# Mutating a helical minibinder against an actinomycete acyl carrier protein

The target, an acyl carrier protein from Actinomycetes: MGGTLARLLADVAHVDEVPLDSHFFHDLGADSLVMAHFCARVRKRPDLPSVSMRDIYRHPTIRDLTAA

The starting design, a 94-residue minibinder: NNKSEEEKEKEELVEIAEDLLEEAMELVEELMKDKKGGEEDEKIIKQAKGFVHTVIRYIEYILDIIPNEKKRKKLKKKLKKLKHLFKELKKIQN

The two are predicted to dock like this:
């Protein structure tokens, strides 16, 4: 689960990989538009649980998102 | 009715714009329903105001470059809804 989310975010953010403990905004350097695009891509994947922008702000790493 | 690569790219940008607009609308609607005075909620509301403002500006840019009038009108209608929700979000004190 977390690995698939991390690979999808890496694709959206145009980086080679996203470590599970990397803070989306502070470490990865993503902005809210990148993260909203990520949320939309996850929503279109039937094999993944939906992730909202509220989830992103409350749980700003892949590890935190998957624990929630 | 062969589409140029440029037309395909613009269609993709419109789809992304619609996705971003939907994410913004859902966030505002969620925050308005769960309007409580917690410190955590106040920080998220401030972040949401910035995000929604940025999405509005992005959609306005996309509207300027869409050649398809039908798609432009559809996106403009959705943008009006988001702007209304944004006005309501701004009434929530941060």
């Amino acid at each position: 689960m977390g690995g698939t989310l991390a690979r999808l975010l890496a694709d959206v953010a145009h980086v080679d990989e996203v470590p599970l403990d990397s803070h989306f905004f502070h470490d990865l350097g993503a902005d809210s538009l990148v993260m909203a695009h990520f949320c939309a891509r996850v929503r279109k994947r039937p094999d993944l649980p939906s992730v909202s922008m509220r989830d992103i702000y409350r749980h700003p790493t892949i590890r935190d998102l998957t624990a929630a | 009715n062969n589409k140029s690569e440029e037309e395909k790219e613009k269609e993709e940008l419109v789809e992304i714009a619609e996705d971003l607009l939907e994410e913004a609308m859902e966030l505002v609607e969620e925050l308005m329903k769960d309007k409580k005075g917690g410190e955590e909620d106040e920080k998220i509301i401030k972040q949401a105001k910035g995000f929604v403002h940025t999405v509005i500006r992005y959609i306005e840019y996309i509207l300027d470059i869409i050649p398809n009038e039908k798609k432009r009108k559809k996106l403009k209608k959705k943008l009006k809804k988001l702007k209304h929700l944004f006005k309501e979000l701004k009434k929530i004190q941060n």

The site was a largely helical face of the target, with a nonpolar stretch (Leu33, Ala36, Cys39, Ala40, Met53, Tyr57) bordered by basic residues (Arg43, Lys44, Arg54, Arg58). The binder covered it with its first two helices, bringing hydrophobic side chains to the former and carboxylates to the basic rim. All structures and outcomes described here were computed, and none was measured.

Each design was made from, and compared with, the best one so far, called the reference.

## 1. L27H + Q47F

With L27H + Q47F, predicted affinity was far lower than for the starting design. Binder Leu27, on helix 1, had packed against target Met53 and Arg54, and binder Gln47, on helix 2, against target Tyr57. The mutant could not be placed reliably on the target. A polar imidazole may be a poor neighbor for methionine, but the two mutations could not be judged separately.

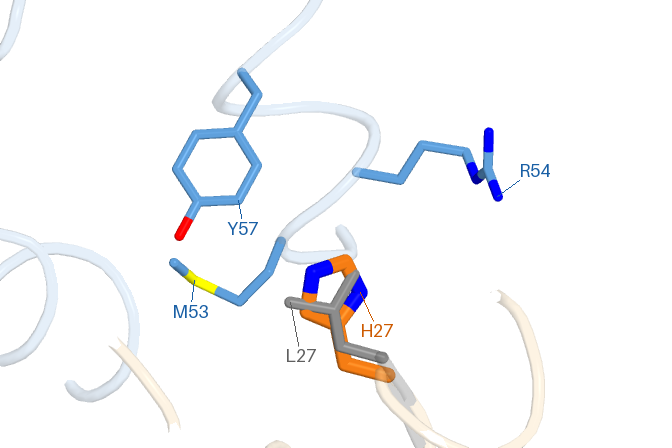
L27H near target Met53, Arg54 and Tyr57, with the old side chain gray, the new one orange and target residues blue. Each close-up shows one of several predicted models, with close polar atoms joined by dashes; the description keeps to bonds found in a majority of the models.

## 2. A48I

A48I sent computed binding sharply down. Ala48, on binder helix 2, had only grazed target Tyr57, and isoleucine packed against it. Helix 1 contacts shifted as well: binder Glu23 traded target Ala40 for Met53, while binder Leu20 and Leu27 lost target His37 and Arg54, respectively. The branched side chain probably needed more room than was available.

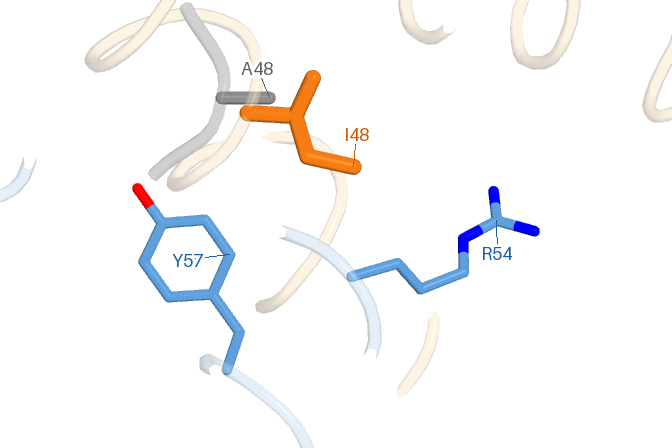
A48I with target Arg54 and Tyr57.

## 3. Q47N + F51Y

The Q47N + F51Y design scored far below the reference, and no dependable binding geometry emerged. Binder Phe51, on helix 2, had rested on target Ser32, Ala36 and Met53. Adding a hydroxyl in that mostly nonpolar setting could be costly, as could shortening the binder side chain that reached target Tyr57.

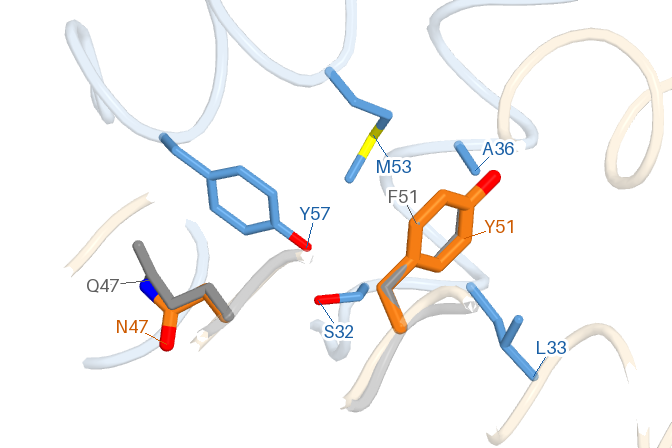
Q47N + F51Y with target Ser32, Leu33, Ala36, Met53 and Tyr57.

## 4. D19P + Q47Y

Predicted binding was reduced by D19P + Q47Y. Binder Tyr47 kept the contact with target Tyr57. On helix 1, however, Asp19 had packed on target Ala40 and paired with target Lys44, whereas proline made no salt bridge and hardly reached Ala40. Binder Leu20 also lost target His37. Proline disrupts helical hydrogen bonding and was the likelier cause, though it was not tested alone.

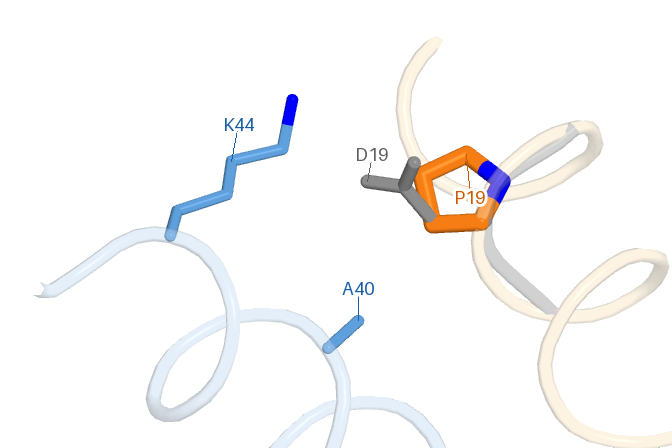
D19P with target Ala40 and Lys44.

## 5. E69K

E69K left predicted binding essentially unchanged, and the reference stood. Neither side chain at this position on binder helix 3 made lasting contact with the target. A salt bridge appeared elsewhere, between binder Glu40 and target Arg58, without evident benefit.

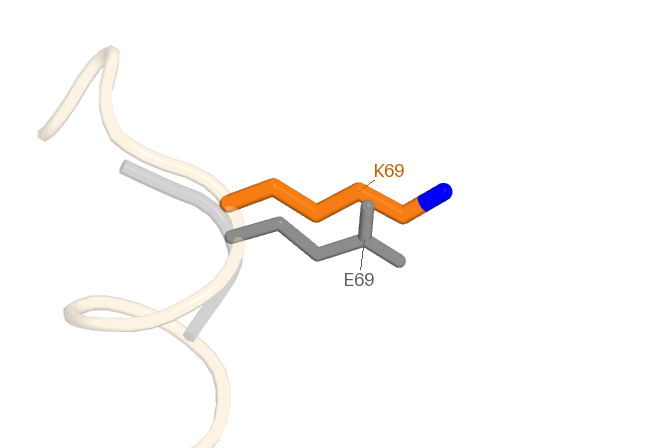
E69K, with no target residue near enough to be drawn.

## 6. E30H

The E30H mutant was expected to be a much weaker binder. Glu30, on binder helix 1, had packed along target Arg54 and formed a salt bridge with it. Histidine kept the packing and made a hydrogen bond instead, and binder Glu23 gained target Ala36. These contacts did not explain so large a drop; perhaps the rigid ring suited the arginine less well than a flexible chain.

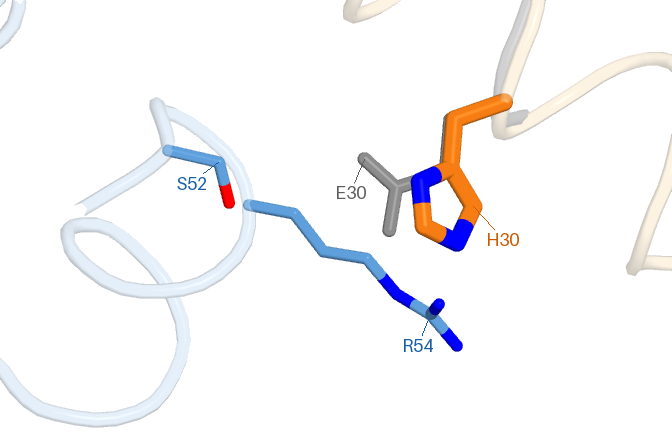
E30H with target Ser52 and Arg54.

## 7. E30Q + I44L

Computed binding went up with E30Q + I44L, and this design became the reference. Binder Gln30 still lay against target Arg54, without the salt bridge. On binder helix 2, Ile44 had contacted target Tyr57 and Arg58, whereas Leu44 contacted Arg54 and Tyr57. Binder Glu23 also picked up target Ala36.

Leucine favors helices more than isoleucine does and may have fitted the arginine's aliphatic stem better, while glutamine preserved the shape of glutamate. Neither mutation could be credited alone, but that salt bridge was evidently dispensable here.

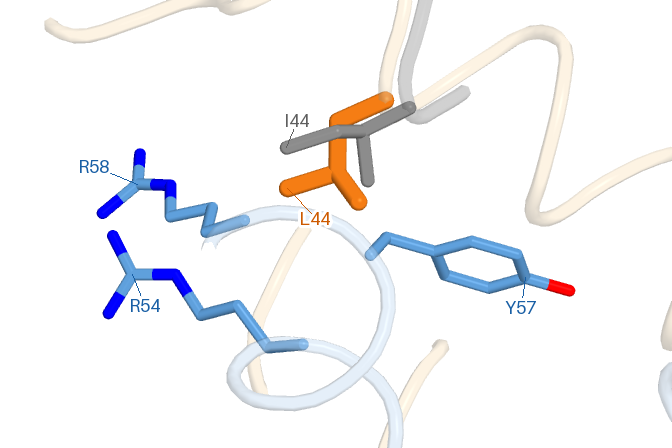
I44L with target Arg54, Tyr57 and Arg58.

## 8. E23Q

E23Q scored far below the new reference. Glu23, midway along binder helix 1, had packed on target Ala36, Cys39 and Ala40 while pairing with Arg43. Glutamine kept none of this and hydrogen-bonded to the Ala36 backbone instead. Binder Asp19 switched from target Lys44 to Arg43, and binder Leu27 lost target Met53. Since the side chain's size scarcely changed, its charge had probably held this segment in place.

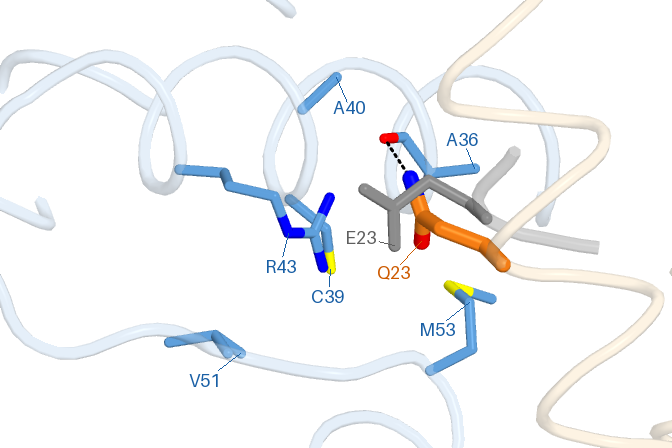
E23Q with target Ala36, Cys39, Ala40, Arg43, Val51 and Met53.

## 9. L27F

Predicted affinity stayed about level with L27F, so leucine was retained. The binder's phenylalanine kept target Met53 and Arg54 and extended to Tyr57, and binder Asp41 paired with target Arg58. The position apparently had room for a larger hydrophobe but gained nothing from one.

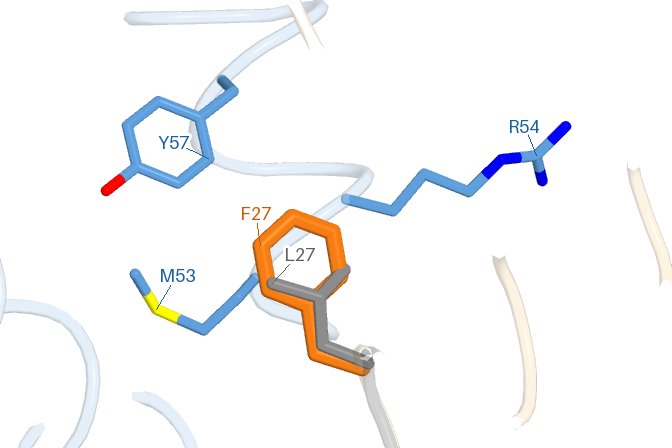
L27F with target Met53, Arg54 and Tyr57.

## 10. L44K + Q47L

For L44K + Q47L, predicted binding was greatly reduced, and the complex could not be modelled with confidence. Both binder positions had packed on target Tyr57, and Leu44 on Arg54 too. A lysine so near target Arg54 and Arg58 would plausibly be repelled, although Leu47 may also have contributed.

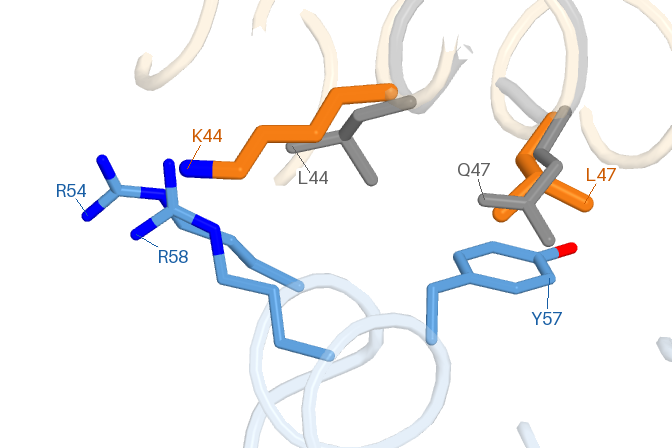
L44K + Q47L, laid onto the reference's pose, with target Arg54, Tyr57 and Arg58.

## 11. D34W

D34W gave a much lower predicted affinity. Asp34, toward the end of binder helix 1, had formed a salt bridge with target Arg54. Tryptophan only brushed that arginine, and binder Gln30 lost its packing against it. Beyond removing the charge, the bulky indole may have disturbed how Arg54 lay against the binder.

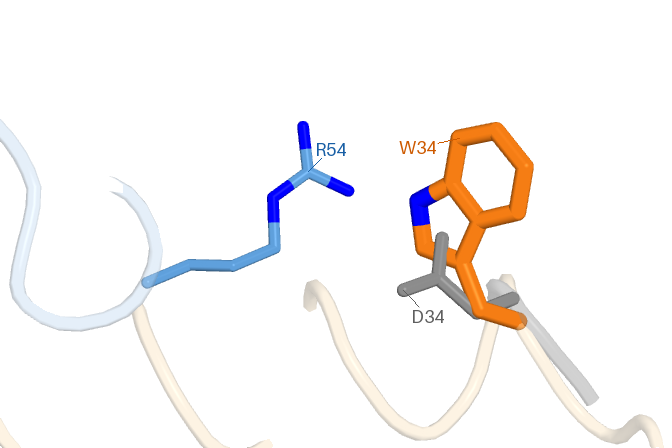
D34W with target Arg54.

## 12. E26I

Predicted binding was improved by E26I, which was carried into the reference. Glu26, on binder helix 1, had formed a salt bridge with target Arg43, and isoleucine packed against that residue instead. Hydrogen bonds appeared from binder Glu23 to the target's Ala40 backbone and from binder Gln30 to target Ser52. With Glu23 already pairing with Arg43, a nonpolar contact was probably worth more than another carboxylate.

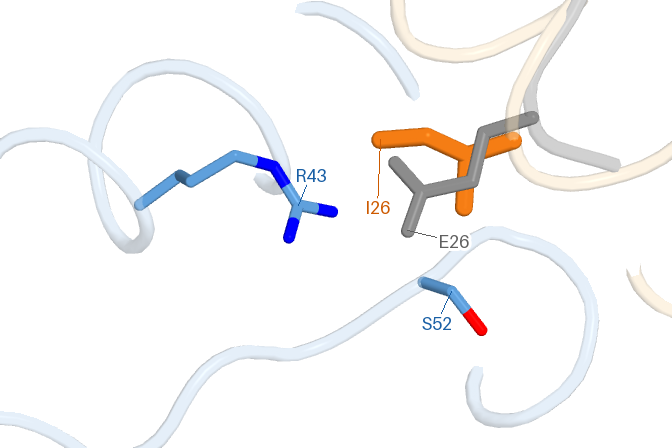
E26I with target Arg43 and Ser52.

## 13. F51Y

With F51Y alone, computed binding went down. The binder's tyrosine kept target Ser32, Ala36 and Met53 and added Leu33, but binder Tyr58 lost its own contact with Leu33. The hydroxyl found no hydrogen-bonding partner on the target, so it may have been shielded from water without compensation. This suggested that it had also contributed to the loss in design 3.

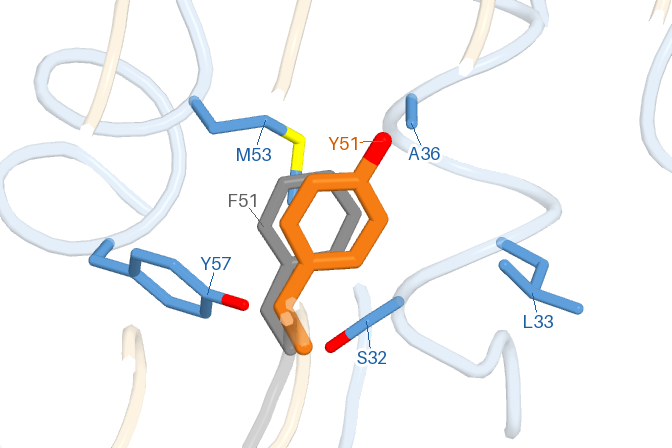
F51Y with target Ser32, Leu33, Ala36, Met53 and Tyr57.

## 14. I26F + D34A

I26F + D34A was expected to bind far more weakly than the reference. Binder Phe26 packed on target Ser52, leaving the Arg43 contact that isoleucine had made, and binder Ala34 could not pair with target Arg54. Binder Glu23 lost its packing on target Ala36 and Ala40, along with its backbone hydrogen bond. The nearby ring may have dislodged it, though the pair of mutations left that uncertain.

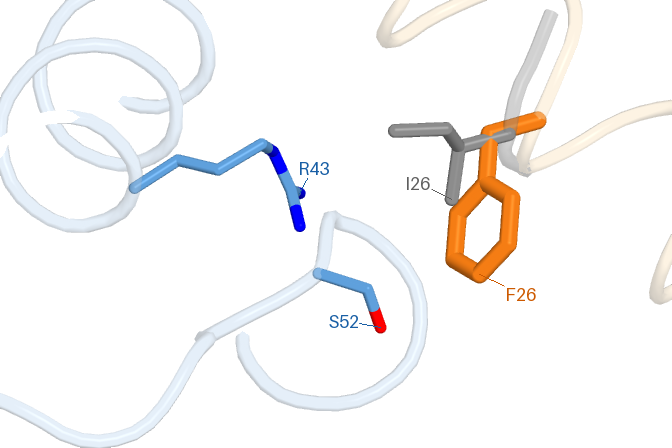
I26F with target Arg43 and Ser52.

## 15. L27F

Repeated on the current reference, L27F again scored about the same and was not kept. As before, the binder's ring added target Tyr57 to the Met53 and Arg54 contacts of leucine. In both backgrounds, wider contact did not translate into better predicted binding.

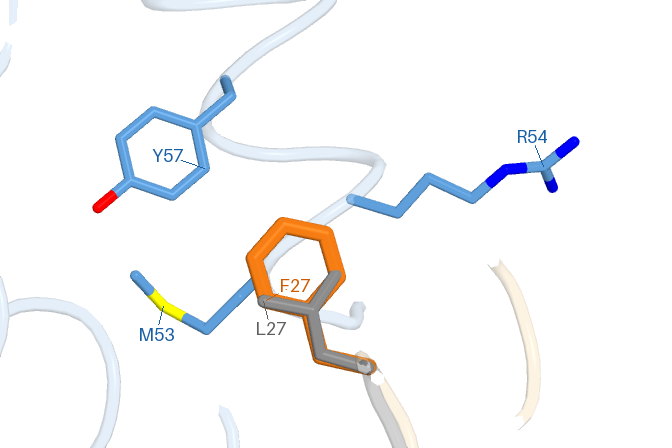
L27F with target Met53, Arg54 and Tyr57.

## 16. L44Y + Q47E

Computed binding barely moved with L44Y + Q47E, leaving the reference in place. Binder Tyr44 packed on target Arg54 and Tyr57 as leucine had, and binder Glu47 stayed against Tyr57 and added a hydrogen bond involving the backbone. Binder Glu39 paired with target Arg58, but binder Leu20 lost target Leu33, and binder Glu23 lost its hydrogen bond to target Ala40. Gains and losses may have cancelled.

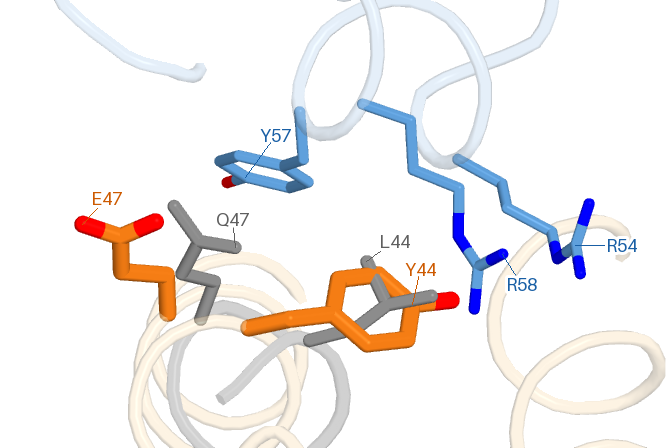
L44Y + Q47E with target Arg54, Tyr57 and Arg58.

## 17. T54A

T54A made no real difference to predicted affinity and was not adopted. Alanine, on binder helix 2, touched target Leu33 just as threonine had, while binder Phe51 replaced binder Tyr58 against that leucine. The threonine's hydroxyl and branching therefore seemed unimportant.

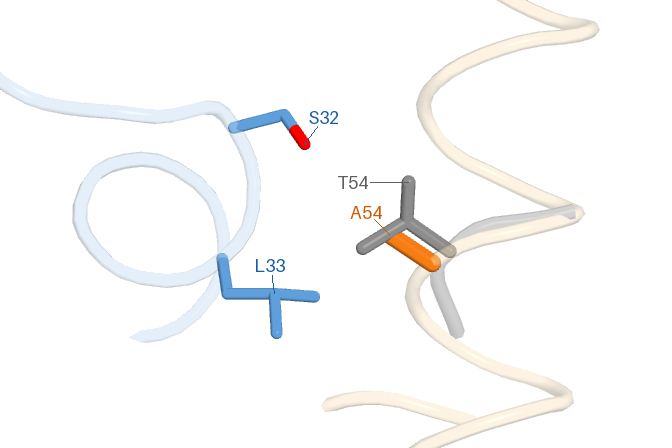
T54A with target Ser32 and Leu33.

## 18. E23Q + L44F

Computed binding fell steeply with E23Q + L44F. Binder Phe44 preserved the contacts with target Arg54 and Tyr57. Binder Gln23 this time stayed packed on target Ala36, Cys39 and Ala40, but lacked the Arg43 salt bridge and the Ala40 backbone hydrogen bond. Binder Glu22 paired with Arg43 instead, without rescuing the design. Given design 8, the missing charge at position 23 was the likelier cause.

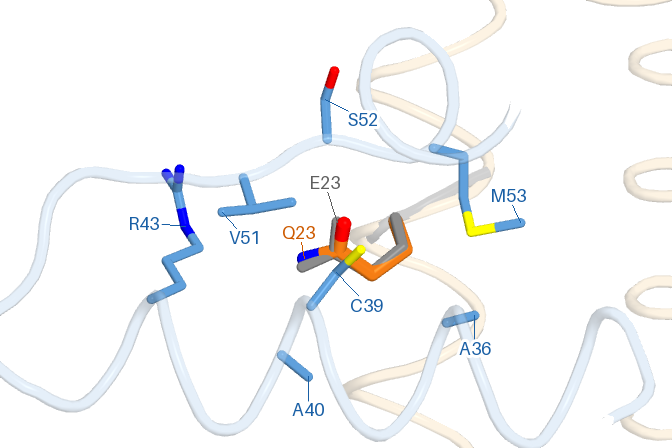
E23Q with target Ala36, Cys39, Ala40, Arg43, Val51, Ser52 and Met53.

## 19. D34A + T54K

D34A + T54K scored level with the reference and did not replace it. Binder Ala34 gave up the salt bridge to target Arg54, while binder Lys54 still packed on target Leu33, presumably through its aliphatic stem. Binder Phe51 again took over from binder Tyr58 at Leu33. Unless the lysine masked a loss, Asp34 was dispensable, which pointed to the aromatic rings as the trouble in designs 11 and 14.

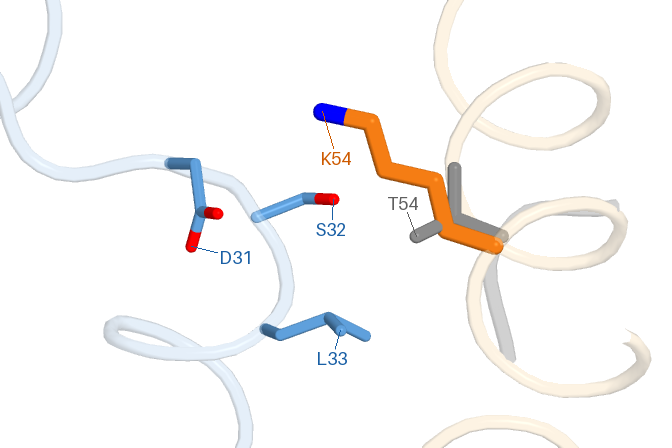
T54K with target Asp31, Ser32 and Leu33.

## The final design

The best design overall was design 12, carrying E26I + E30Q + I44L: NNKSEEEKEKEELVEIAEDLLEEAMILVEQLMKDKKGGEEDEKLIKQAKGFVHTVIRYIEYILDIIPNEKKRKKLKKKLKKLKHLFKELKKIQN

Its interface was modelled with confidence, and its predicted affinity was far higher than that of the starting design.

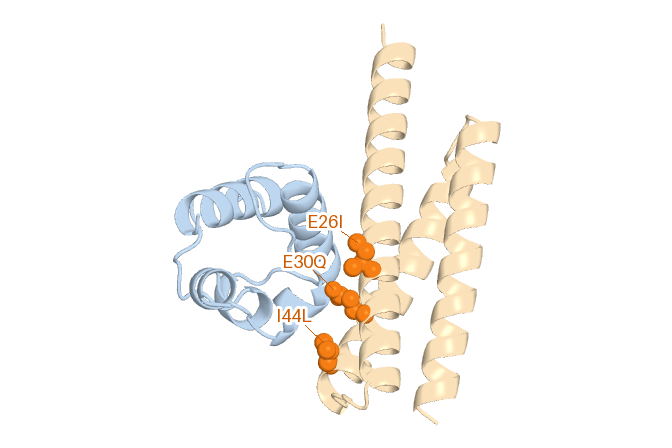
The final complex, with the target pale blue, the binder pale orange and the side chains that differ from the start as orange spheres.

## What this target wants from a binder

The predictions favored a nonpolar center with a precisely placed carboxylate. Binder Glu23 supplied that charge, pairing with target Arg43 while lying across Ala36, Cys39 and Ala40, and neighboring acids did not make up for its loss. Phenylalanine was preferred at binder position 51, over target Ala36 and Met53, and either leucine or phenylalanine served at position 27. Binder Ile16 and Leu20, which covered target His37 and, for Leu20, Leu33 and Ala36, were never varied.

Along the basic rim, the predictions often favored packing over further salt bridges. The best combination put binder Ile26 against target Arg43, Gln30 against target Ser52 and Arg54, and Leu44 against target Arg54 and Tyr57. Binder position 54 accepted both small and long side chains, and position 47 was never changed alone, so its preference remained open.

The predictions argued against neutralizing binder Glu23, enlarging Ala48, adding a hydroxyl to Phe51, or placing histidine at 30 or tryptophan at 34. On the weaker evidence of paired mutations, they also disfavored proline at binder position 19, phenylalanine at 26, histidine at 27, and lysine at 44, beside the target's arginines.